# Side-chain substitutions in a nanobody against a cyanobacterial transposase

The site on this transposase family protein from Cyanophyceae poses a mixed chemical problem. Its strands present nonpolar side chains among arginines and a lysine, and its loops add both positive and negative charge. A binder has to cover the nonpolar surface while leaving the charged groups paired or in water.

Target sequence: MDFYLDYILDLPGVKVESCTQIEGRILLGLRILGEGIVCHHCQQYTEQLHQNRPILVRDLPVFGRPVYLKIPRRQFYCPSCQRYPTERIDFLDIKRRHTQRYEQNIYERVKQSSMEQIGREEELSYHEIKEIFARGNKVQKKNRLETG

Starting nanobody sequence: QLQLQESGPGLVKPSETLSLTCTVSGGSISSSGYAWGWIRQPPGKGLEWIGHIHSLVYINYNPSLENRVTISVDTSKNQFSLKLSSVTAADTAVYYCARKDSYYLEPSPSLFDYRGQGTLVTVSS

Folding the sequences together gives this model.
């Protein structure tokens, strides 16, 4: 594995296993470091993998090329509470298709440009840009109030 | 409003290649987080997933068809296409193009949120 890709990617808890390019778009296959998780229901550690259903997530571009991450979405069996927690990924909000840093980048750019222009640049619909901006506004408003 | 429209010949001779195109309007096939693909329904049978492409970078095909099927994309025309080679009468079906809001890369025909009206393709001498 090329350690330069891990360094450039700079995401916690993962390693790059593969890098492919199709028509100017980059797909990075990732491996999650670690054999288990802490169950968010009962706080006990488990390594009993139940299933892995990979997801596709968009990240910041590299040298102007759009980047997509193929990320494991692992679900474990927790014998302590008999539930099936799904692993949480530090750089990705639950059920989102864009990394937190990608969404923050879009949020900052929308403040300085139009949603239509950014949608053309990113190949995202106006609705998608609007939703990202709305989520960023909630985070910004919460941070200003400091009481959350 | 998003619309998907299938086009192509309705009659194909055995051993030839079935070729269909889906034209997308009211949305972009380049949008992230979506998969674009094909399903079919043979007469008197249920829906069968053929294949789809996720965000233009990752393709999944039905294993039973993967040696005969190709899905391609033309972003400049906002179109994607199906080619199914070496057809037989068993390939006679109504073919639908479809979009799926796919969180997981695993194939699942039950999660399509938009599809076209369908086009009948008959394989006959």
């Amino acid at each position: 594995m090329d350690f330069y890709l891990d360094y450039i990617l700079d995401l916690p808890g993962v390693k790059v296993e593969s890098c492919t390019q199709i028509e100017g778009r980059i797909l990075l296959g990732l491996r999650i470091l670690g054999e288990g998780i802490v169950c968010h229901h009962c706080q006990q550690y488990t390594e009993q993998l139940h299933q892995n259903r990979p997801i596709l997530v968009r990240d910041l571009p590299v040298f102007g090329r759009p980047v997509y991450l193929k990320i494991p979405r692992r679900q474990f069996y927790c014998p302590s509470c008999q539930r099936y927690p799904t692993e949480r990924i530090d750089f990705l909000d639950i059920k989102r298709r864009h990394t937190q840093r990608y969404e923050q980048n879009i949020y900052e750019r929308v403040k300085q440009s139009s949603m239509e222009q950014i949608g053309r640049e990113e190949e995202l619909s106006y609705h998608e840009i609007k939703e990202i901006f709305a989520r960023g506004n909630k985070v910004q408003k919460k941070n200003r109030l400091e009481t959350g | 409003q998003l619309q998907l429209q299938e086009s192509g010949p309705g009659l194909v001779k055995p051993s030839e290649t079935l070729s269909l195109t889906c034209t997308v309007s009211g949305g972009s096939i380049s949008s992230s987080g979506y998969a674009w693909g094909w399903i079919r329904q043979p007469p008197g049978k249920g829906l069968e997933w053929i294949g789809h492409i996720h965000s233009l970078v990752y393709i999944n095909y039905n294993p039973s068809l993967e040696n005969r099927v190709t899905i391609s994309v033309d972003t400049s025309k906002n179109q994607f296409s199906l080619k199914l080679s070496s057809v037989t009468a068993a390939d006679t079906a109504v073919y639908y193009c479809a979009r799926k809001d796919s969180y997981y890369l695993e194939p699942s025909p039950s999660l399509f949120d938009y599809r076209g009206q369908g086009t009948l393709v008959t394989v006959s001498s």

All structures and binding effects here are computed, and experiments might show otherwise.

The starting nanobody uses all three binding loops. CDR1 reaches target Glu123 and Arg97, and CDR2 lies against target Arg25, Leu56, Tyr68 and Lys70. CDR3 runs along target Pro54 to Leu56, with salt bridges from binder Asp101 to target Arg97 and from binder Glu106 to target Arg53.

## 1. Leu105 to Phe

Predicted affinity falls when binder Leu105, in CDR3, becomes Phe. The leucine lies against target Pro54, Ile55, Leu56 and Lys70 and shares a backbone hydrogen bond with Pro54. Phenylalanine keeps that bond but trades target Ile55 for Leu27, while binder Tyr58 and Ser102 lose their contacts. The larger, flat ring may displace its neighbours.

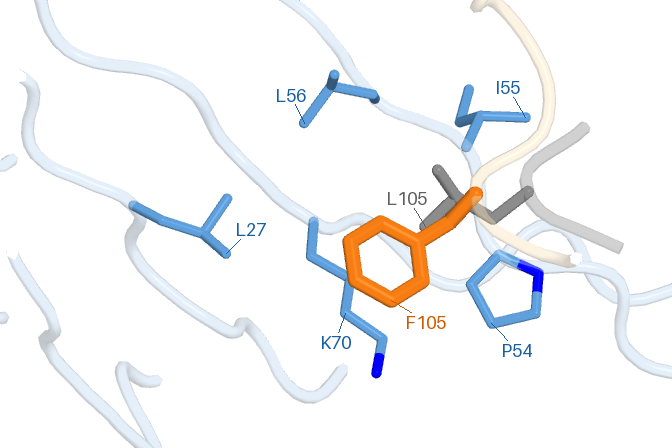
Binder Leu105 (gray) to Phe (orange), with target Leu27, Pro54, Ile55, Leu56 and Lys70 in blue. Here and below, any dashes link polar atoms that lie close in one sampled model; some don't hold up in repeat predictions, and the text doesn't count them.

## 2. Ser102 to Asp

The CDR3 variant Ser102 to Asp ranks about the same, and serine stays. The serine's backbone hydrogen-bonds to target Arg97, whereas aspartate finds no lasting partner despite its complementary charge. Binder Tyr103 exchanges its hydrogen bond to target Arg73 for one to the Arg96 backbone, and binder Ser31 gains one to target Glu128, so gains and losses may cancel.

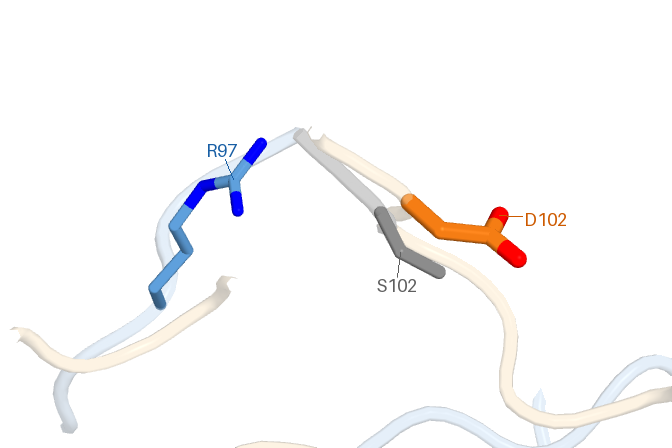
Binder Ser102 to Asp, with target Arg97.

## 3. Tyr58 to Trp

With Tyr58 to Trp in CDR2, the design ranks worse. The tyrosine rests against target Lys70. The bulkier indole may fit less well there, but it cannot be placed reliably, so the cause is uncertain.

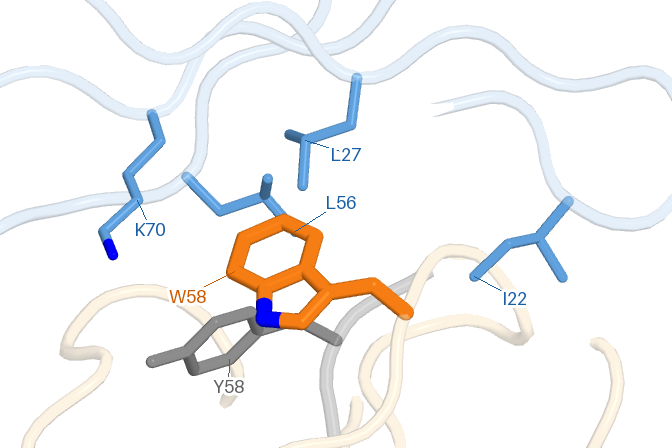
Binder Tyr58 to Trp, with target Ile22, Leu27, Leu56 and Lys70.

## 4. Tyr103 to Arg

Changing Tyr103 to Arg in CDR3 lowers predicted affinity. Both side chains touch target Ile55 and Lys95, but arginine replaces the hydrogen bond to target Arg73 with one to the Lys95 backbone. It also brings a positive charge against target Arg97, a likely source of repulsion. Binder Val57, Tyr58 and Ser102 lose contacts as well.

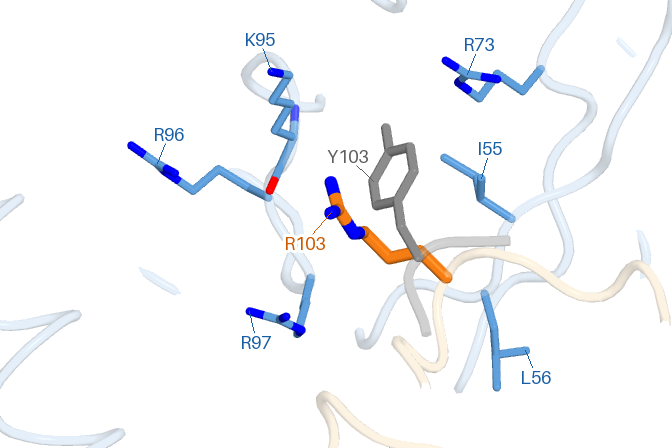
Binder Tyr103 to Arg, with target Ile55, Arg73, Lys95 and Arg97.

## 5. Leu105 to Trp

Leu105 to Trp ranks far worse than the starting design, still the best so far. Where leucine sits against target Pro54, Ile55, Leu56 and Lys70, tryptophan has no dependable modelled position. Together with the phenylalanine result, this suggests too little room for an aromatic ring.

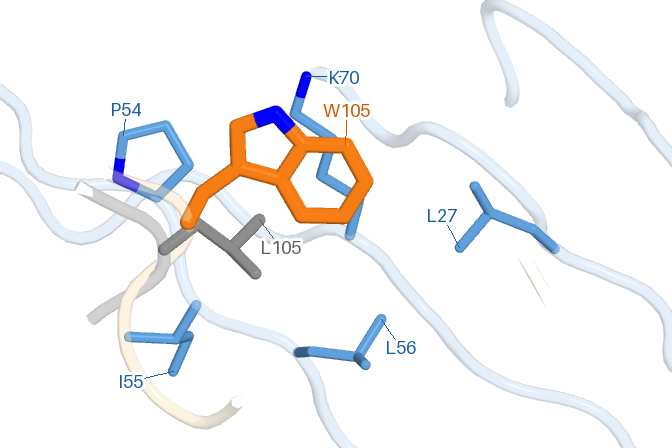
Binder Leu105 to Trp, with target Leu27, Pro54, Ile55, Leu56 and Lys70.

## 6. Ser30 to Lys and Tyr103 to Thr

When Ser30 to Lys in CDR1 is combined with Tyr103 to Thr in CDR3, predicted affinity rises, and both are carried forward. Lysine keeps the serine's contact with target Glu123 and adds a salt bridge to it. Threonine gives up target Lys95 and Arg73, stays on Ile55, touches Arg97 and forms a main-chain hydrogen bond with target Leu56. Its branched shape may suit an extended backbone beside this strand.

Binder Ser32 also meets target Arg58 and Tyr68, while binder Val57 leaves target Leu56 and binder Ser102 loses its bond to target Arg97. This variant alone cannot apportion the gain between the substitutions.

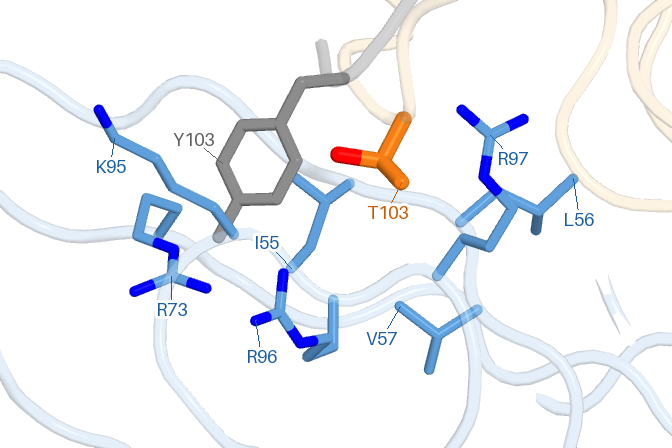
Binder Tyr103 to Thr, with target Ile55, Leu56, Arg73, Lys95 and Arg97.

## 7. Ser55 to Asn

Ser55 to Asn in CDR2 ranks worse than the best design so far. Serine touches target Tyr68, and asparagine reaches target Leu56 too. Binder Tyr58 gains contacts with target Leu27 and Lys70, but binder Ser32 loses target Arg58, Tyr68 and His98. The longer side chain may help CDR2 at the expense of CDR1.

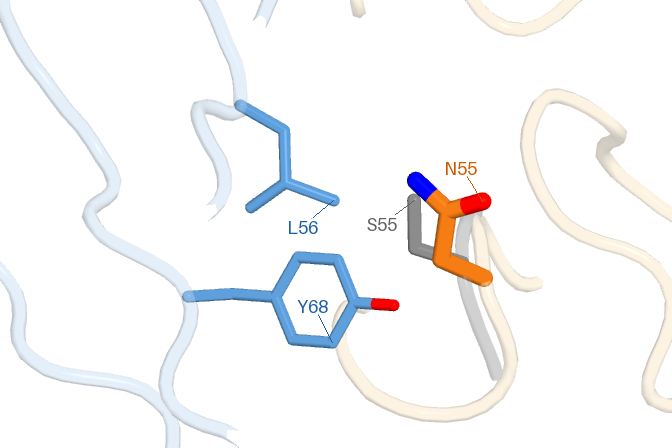
Binder Ser55 to Asn, with target Leu56 and Tyr68.

## 8. Pro107 to Gly

Pro107 to Gly in CDR3 raises predicted affinity and is kept. Neither residue makes a persistent target contact, and binder Lys30 and Ser32 lose packing against target Glu123 and Arg58, respectively, so the contacts do not explain the gain. Removing proline's backbone constraint may let the loop settle more favorably.

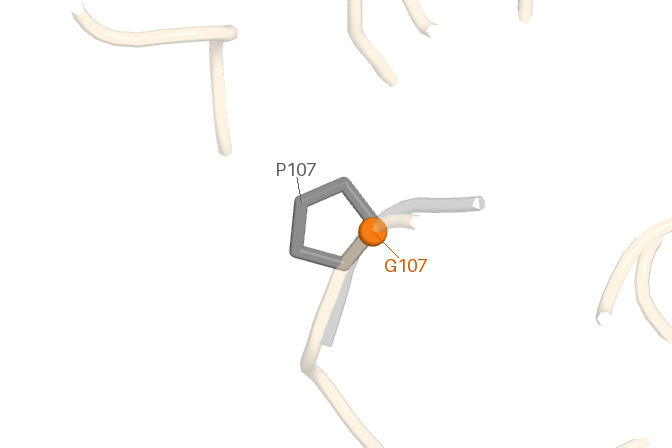
Binder Pro107 to Gly, with no target residue close enough to be drawn.

## 9. Leu105 to Phe

In the design now carrying Lys30, Thr103 and Gly107, Leu105 to Phe makes predicted affinity fall sharply. Leucine still has its backbone bond to target Pro54 and its surrounding nonpolar contacts, whereas the ring's placement is uncertain. The intervening substitutions apparently make no room for it.

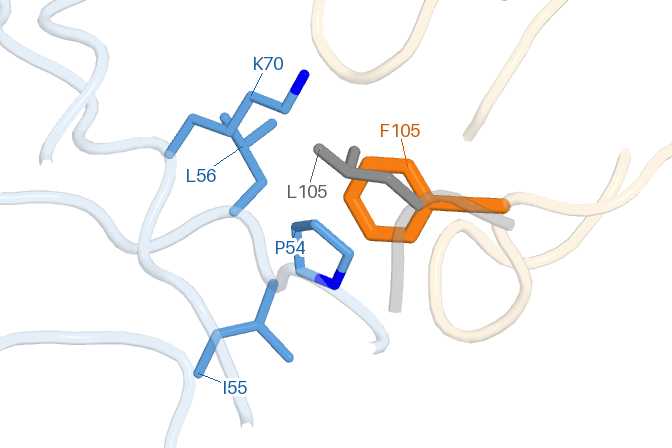
Binder Leu105 to Phe, with target Pro54, Ile55, Leu56 and Lys70.

## 10. Ser31 to Ile

The CDR1 variant Ser31 to Ile ranks better and becomes the best design so far. Serine only grazes target Glu123, while isoleucine settles against target Leu124. Next door, binder Ser32 replaces its packing against target Tyr68 with a hydrogen bond and pairs its backbone with that of target Glu123. The new nonpolar contact plausibly steadies the loop for these bonds.

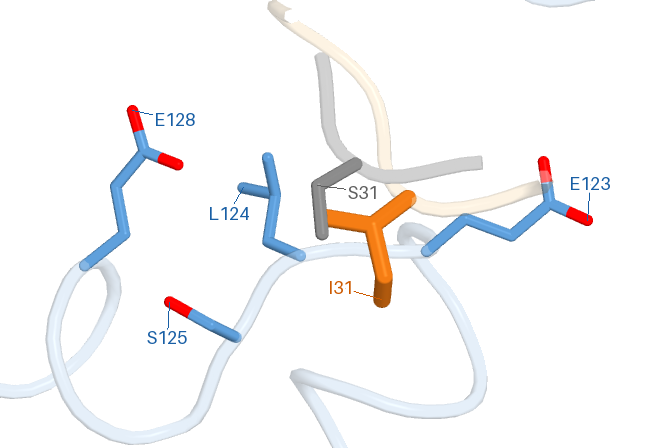
Binder Ser31 to Ile, with target Glu123, Leu124, Ser125 and Glu128.

## 11. Ser55 to Asn and Glu106 to Thr

Together, Ser55 to Asn in CDR2 and Glu106 to Thr in CDR3 rank far worse. Asparagine stays on target Tyr68, but threonine loses the glutamate's packing and salt bridge with target Arg53. The bridge from binder Asp101 to target Arg97 also goes, as does packing by binder Ile31 and Thr103, and new contacts from binder Tyr58 and Ile59 do not compensate. Lost charge pairing probably contributes, though Ser55 to Asn is itself unfavorable in variant 7.

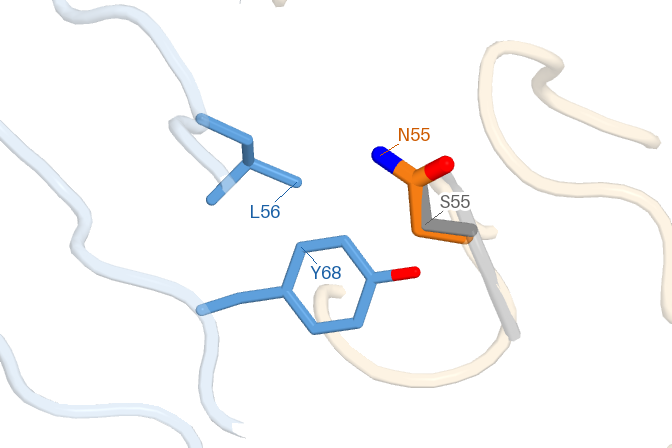
Binder Ser55 to Asn, with target Leu56 and Tyr68.

## 12. His54 to Val

With His54 to Val in CDR2, predicted affinity falls. Either residue touches target Leu56, but the packing around it shifts: binder Val57 gains that contact and binder Leu105 loses it, while binder Thr103 leaves target Ile55. The histidine ring may support the seating of CDR3 better than the shorter valine.

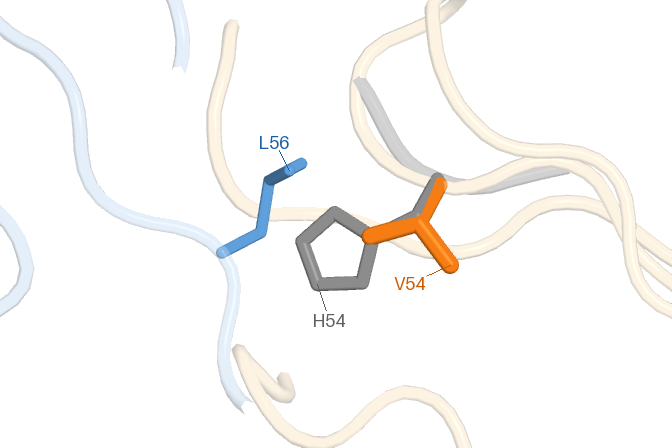
Binder His54 to Val, with target Leu56.

## 13. Thr103 to Tyr

Reverting Thr103 to Tyr ranks worse. Tyrosine keeps the threonine's contacts, including the main-chain bond to target Leu56, and adds target Lys95 and a hydrogen bond to Arg73. However, binder Ser32, His54 and Tyr104 lose interactions with target Tyr68, Leu56 and Arg73, respectively. This isolates a preference for threonine, perhaps because its small size leaves the rest of the interface undisturbed.

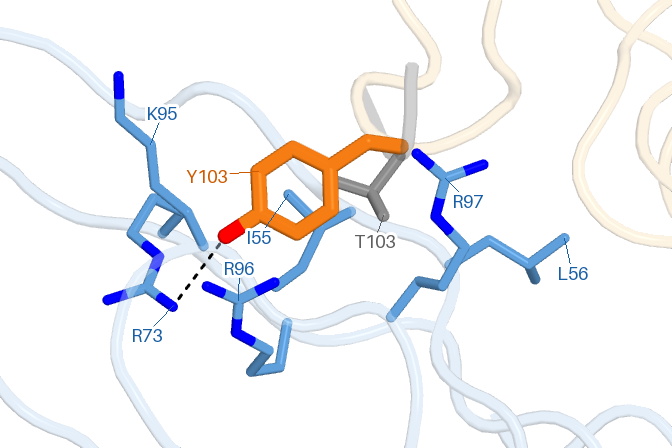
Binder Thr103 to Tyr, with target Ile55, Leu56, Arg73, Lys95 and Arg97.

## 14. Ser102 to Trp

Ser102 to Trp brings a large fall in predicted affinity. Serine now only brushes target Arg97, and tryptophan lies against it. However, binder Thr103 loses target Ile55 and its main-chain bond to Leu56, and binder Ser32 loses its bond to target Tyr68. Since aspartate is tolerated in variant 2, bulk is the likely problem.

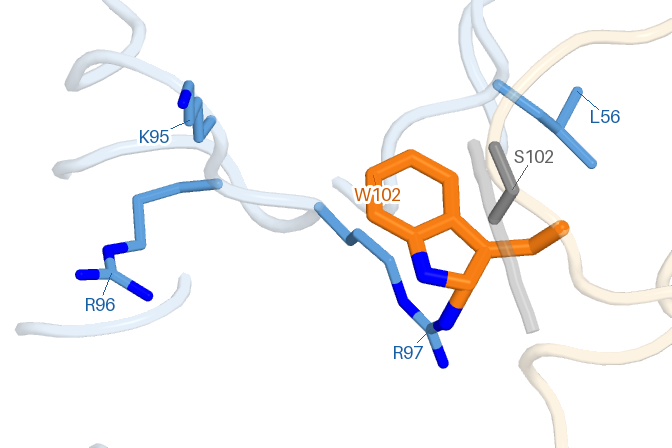
Binder Ser102 to Trp, with target Leu56, Lys95, Arg96 and Arg97.

## 15. Ser55 to Asp and Tyr104 to Thr

The variant pairing Ser55 to Asp in CDR2 with Tyr104 to Thr in CDR3 ranks worse. Aspartate keeps target Tyr68, adds target Leu56 and bonds through its backbone to target Arg25. The tyrosine spans target Arg53, Ile55 and Arg73, whereas threonine scarcely reaches Pro54 and Ile55, and binder Leu105 loses target Leu56. Removing the ring's broad surface is a plausible cost, but neither substitution is tested alone.

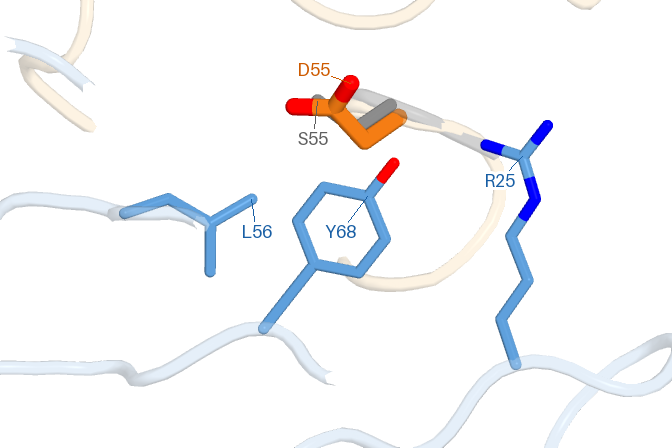
Binder Ser55 to Asp, with target Arg25, Leu56 and Tyr68.

## 16. Ile31 to Lys

On changing Ile31 to Lys in CDR1, predicted affinity falls. Lysine touches target Ser125 instead of Leu124 and forms no salt bridge with the nearby glutamates. Binder Ser32 returns from hydrogen bonding with target Tyr68 to simple contact. As with serine, a polar residue seems a poorer match for this spot.

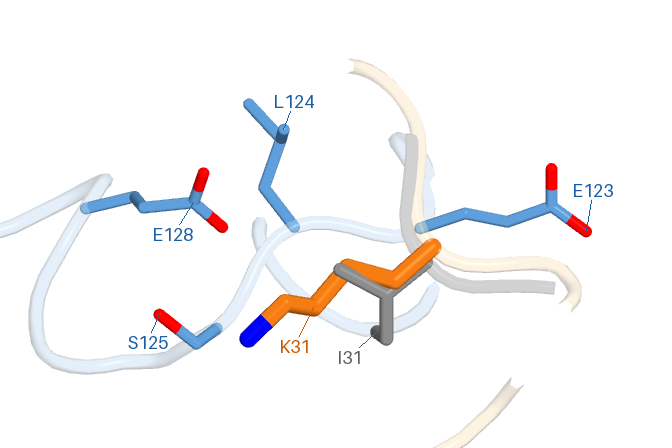
Binder Ile31 to Lys, with target Glu123, Leu124, Ser125 and Glu128.

## What the target wants from a binder

The best design overall is variant 10, carrying Ser30 to Lys, Ser31 to Ile, Tyr103 to Thr and Pro107 to Gly. It ranks far better than the start, and its interface is predicted with confidence.

Final sequence: QLQLQESGPGLVKPSETLSLTCTVSGGSIKISGYAWGWIRQPPGKGLEWIGHIHSLVYINYNPSLENRVTISVDTSKNQFSLKLSSVTAADTAVYYCARKDSTYLEGSPSLFDYRGQGTLVTVSS

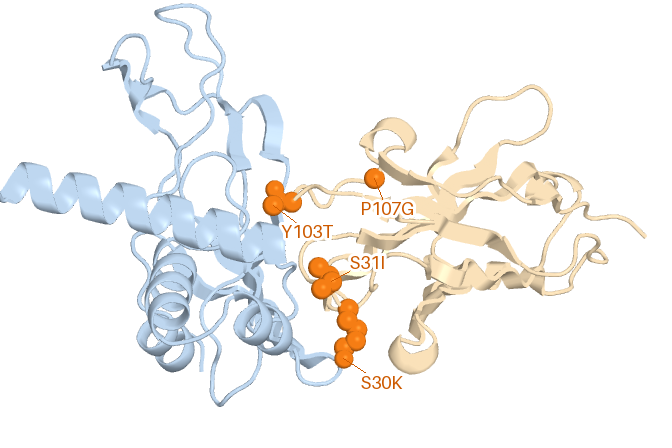
The final complex, with the target pale blue, the binder pale orange and the side chains that differ from the start as orange spheres.

The predictions favor a CDR3 lying close along target Pro54 to Leu56, with a compact threonine at binder position 103 and an aliphatic leucine at 105, both making backbone hydrogen bonds. Glycine is preferred to proline at 107. In CDR1, a nonpolar residue at 31 suits target Leu124, and in CDR2, His54, Ser55 and Tyr58 outrank the replacements tried. The favored design also has binder Tyr104 spread across target Arg53, Ile55 and Arg73, and salt bridges from binder Lys30, Asp101 and Glu106 to target Glu123, Arg97 and Arg53, respectively, though their separate contributions are untested.

The predictions disfavor aromatic rings at binder position 105, tryptophan at 58 or 102, and positive charge at 31 or 103. Larger side chains that add a local contact while dislodging others tend to lower predicted affinity.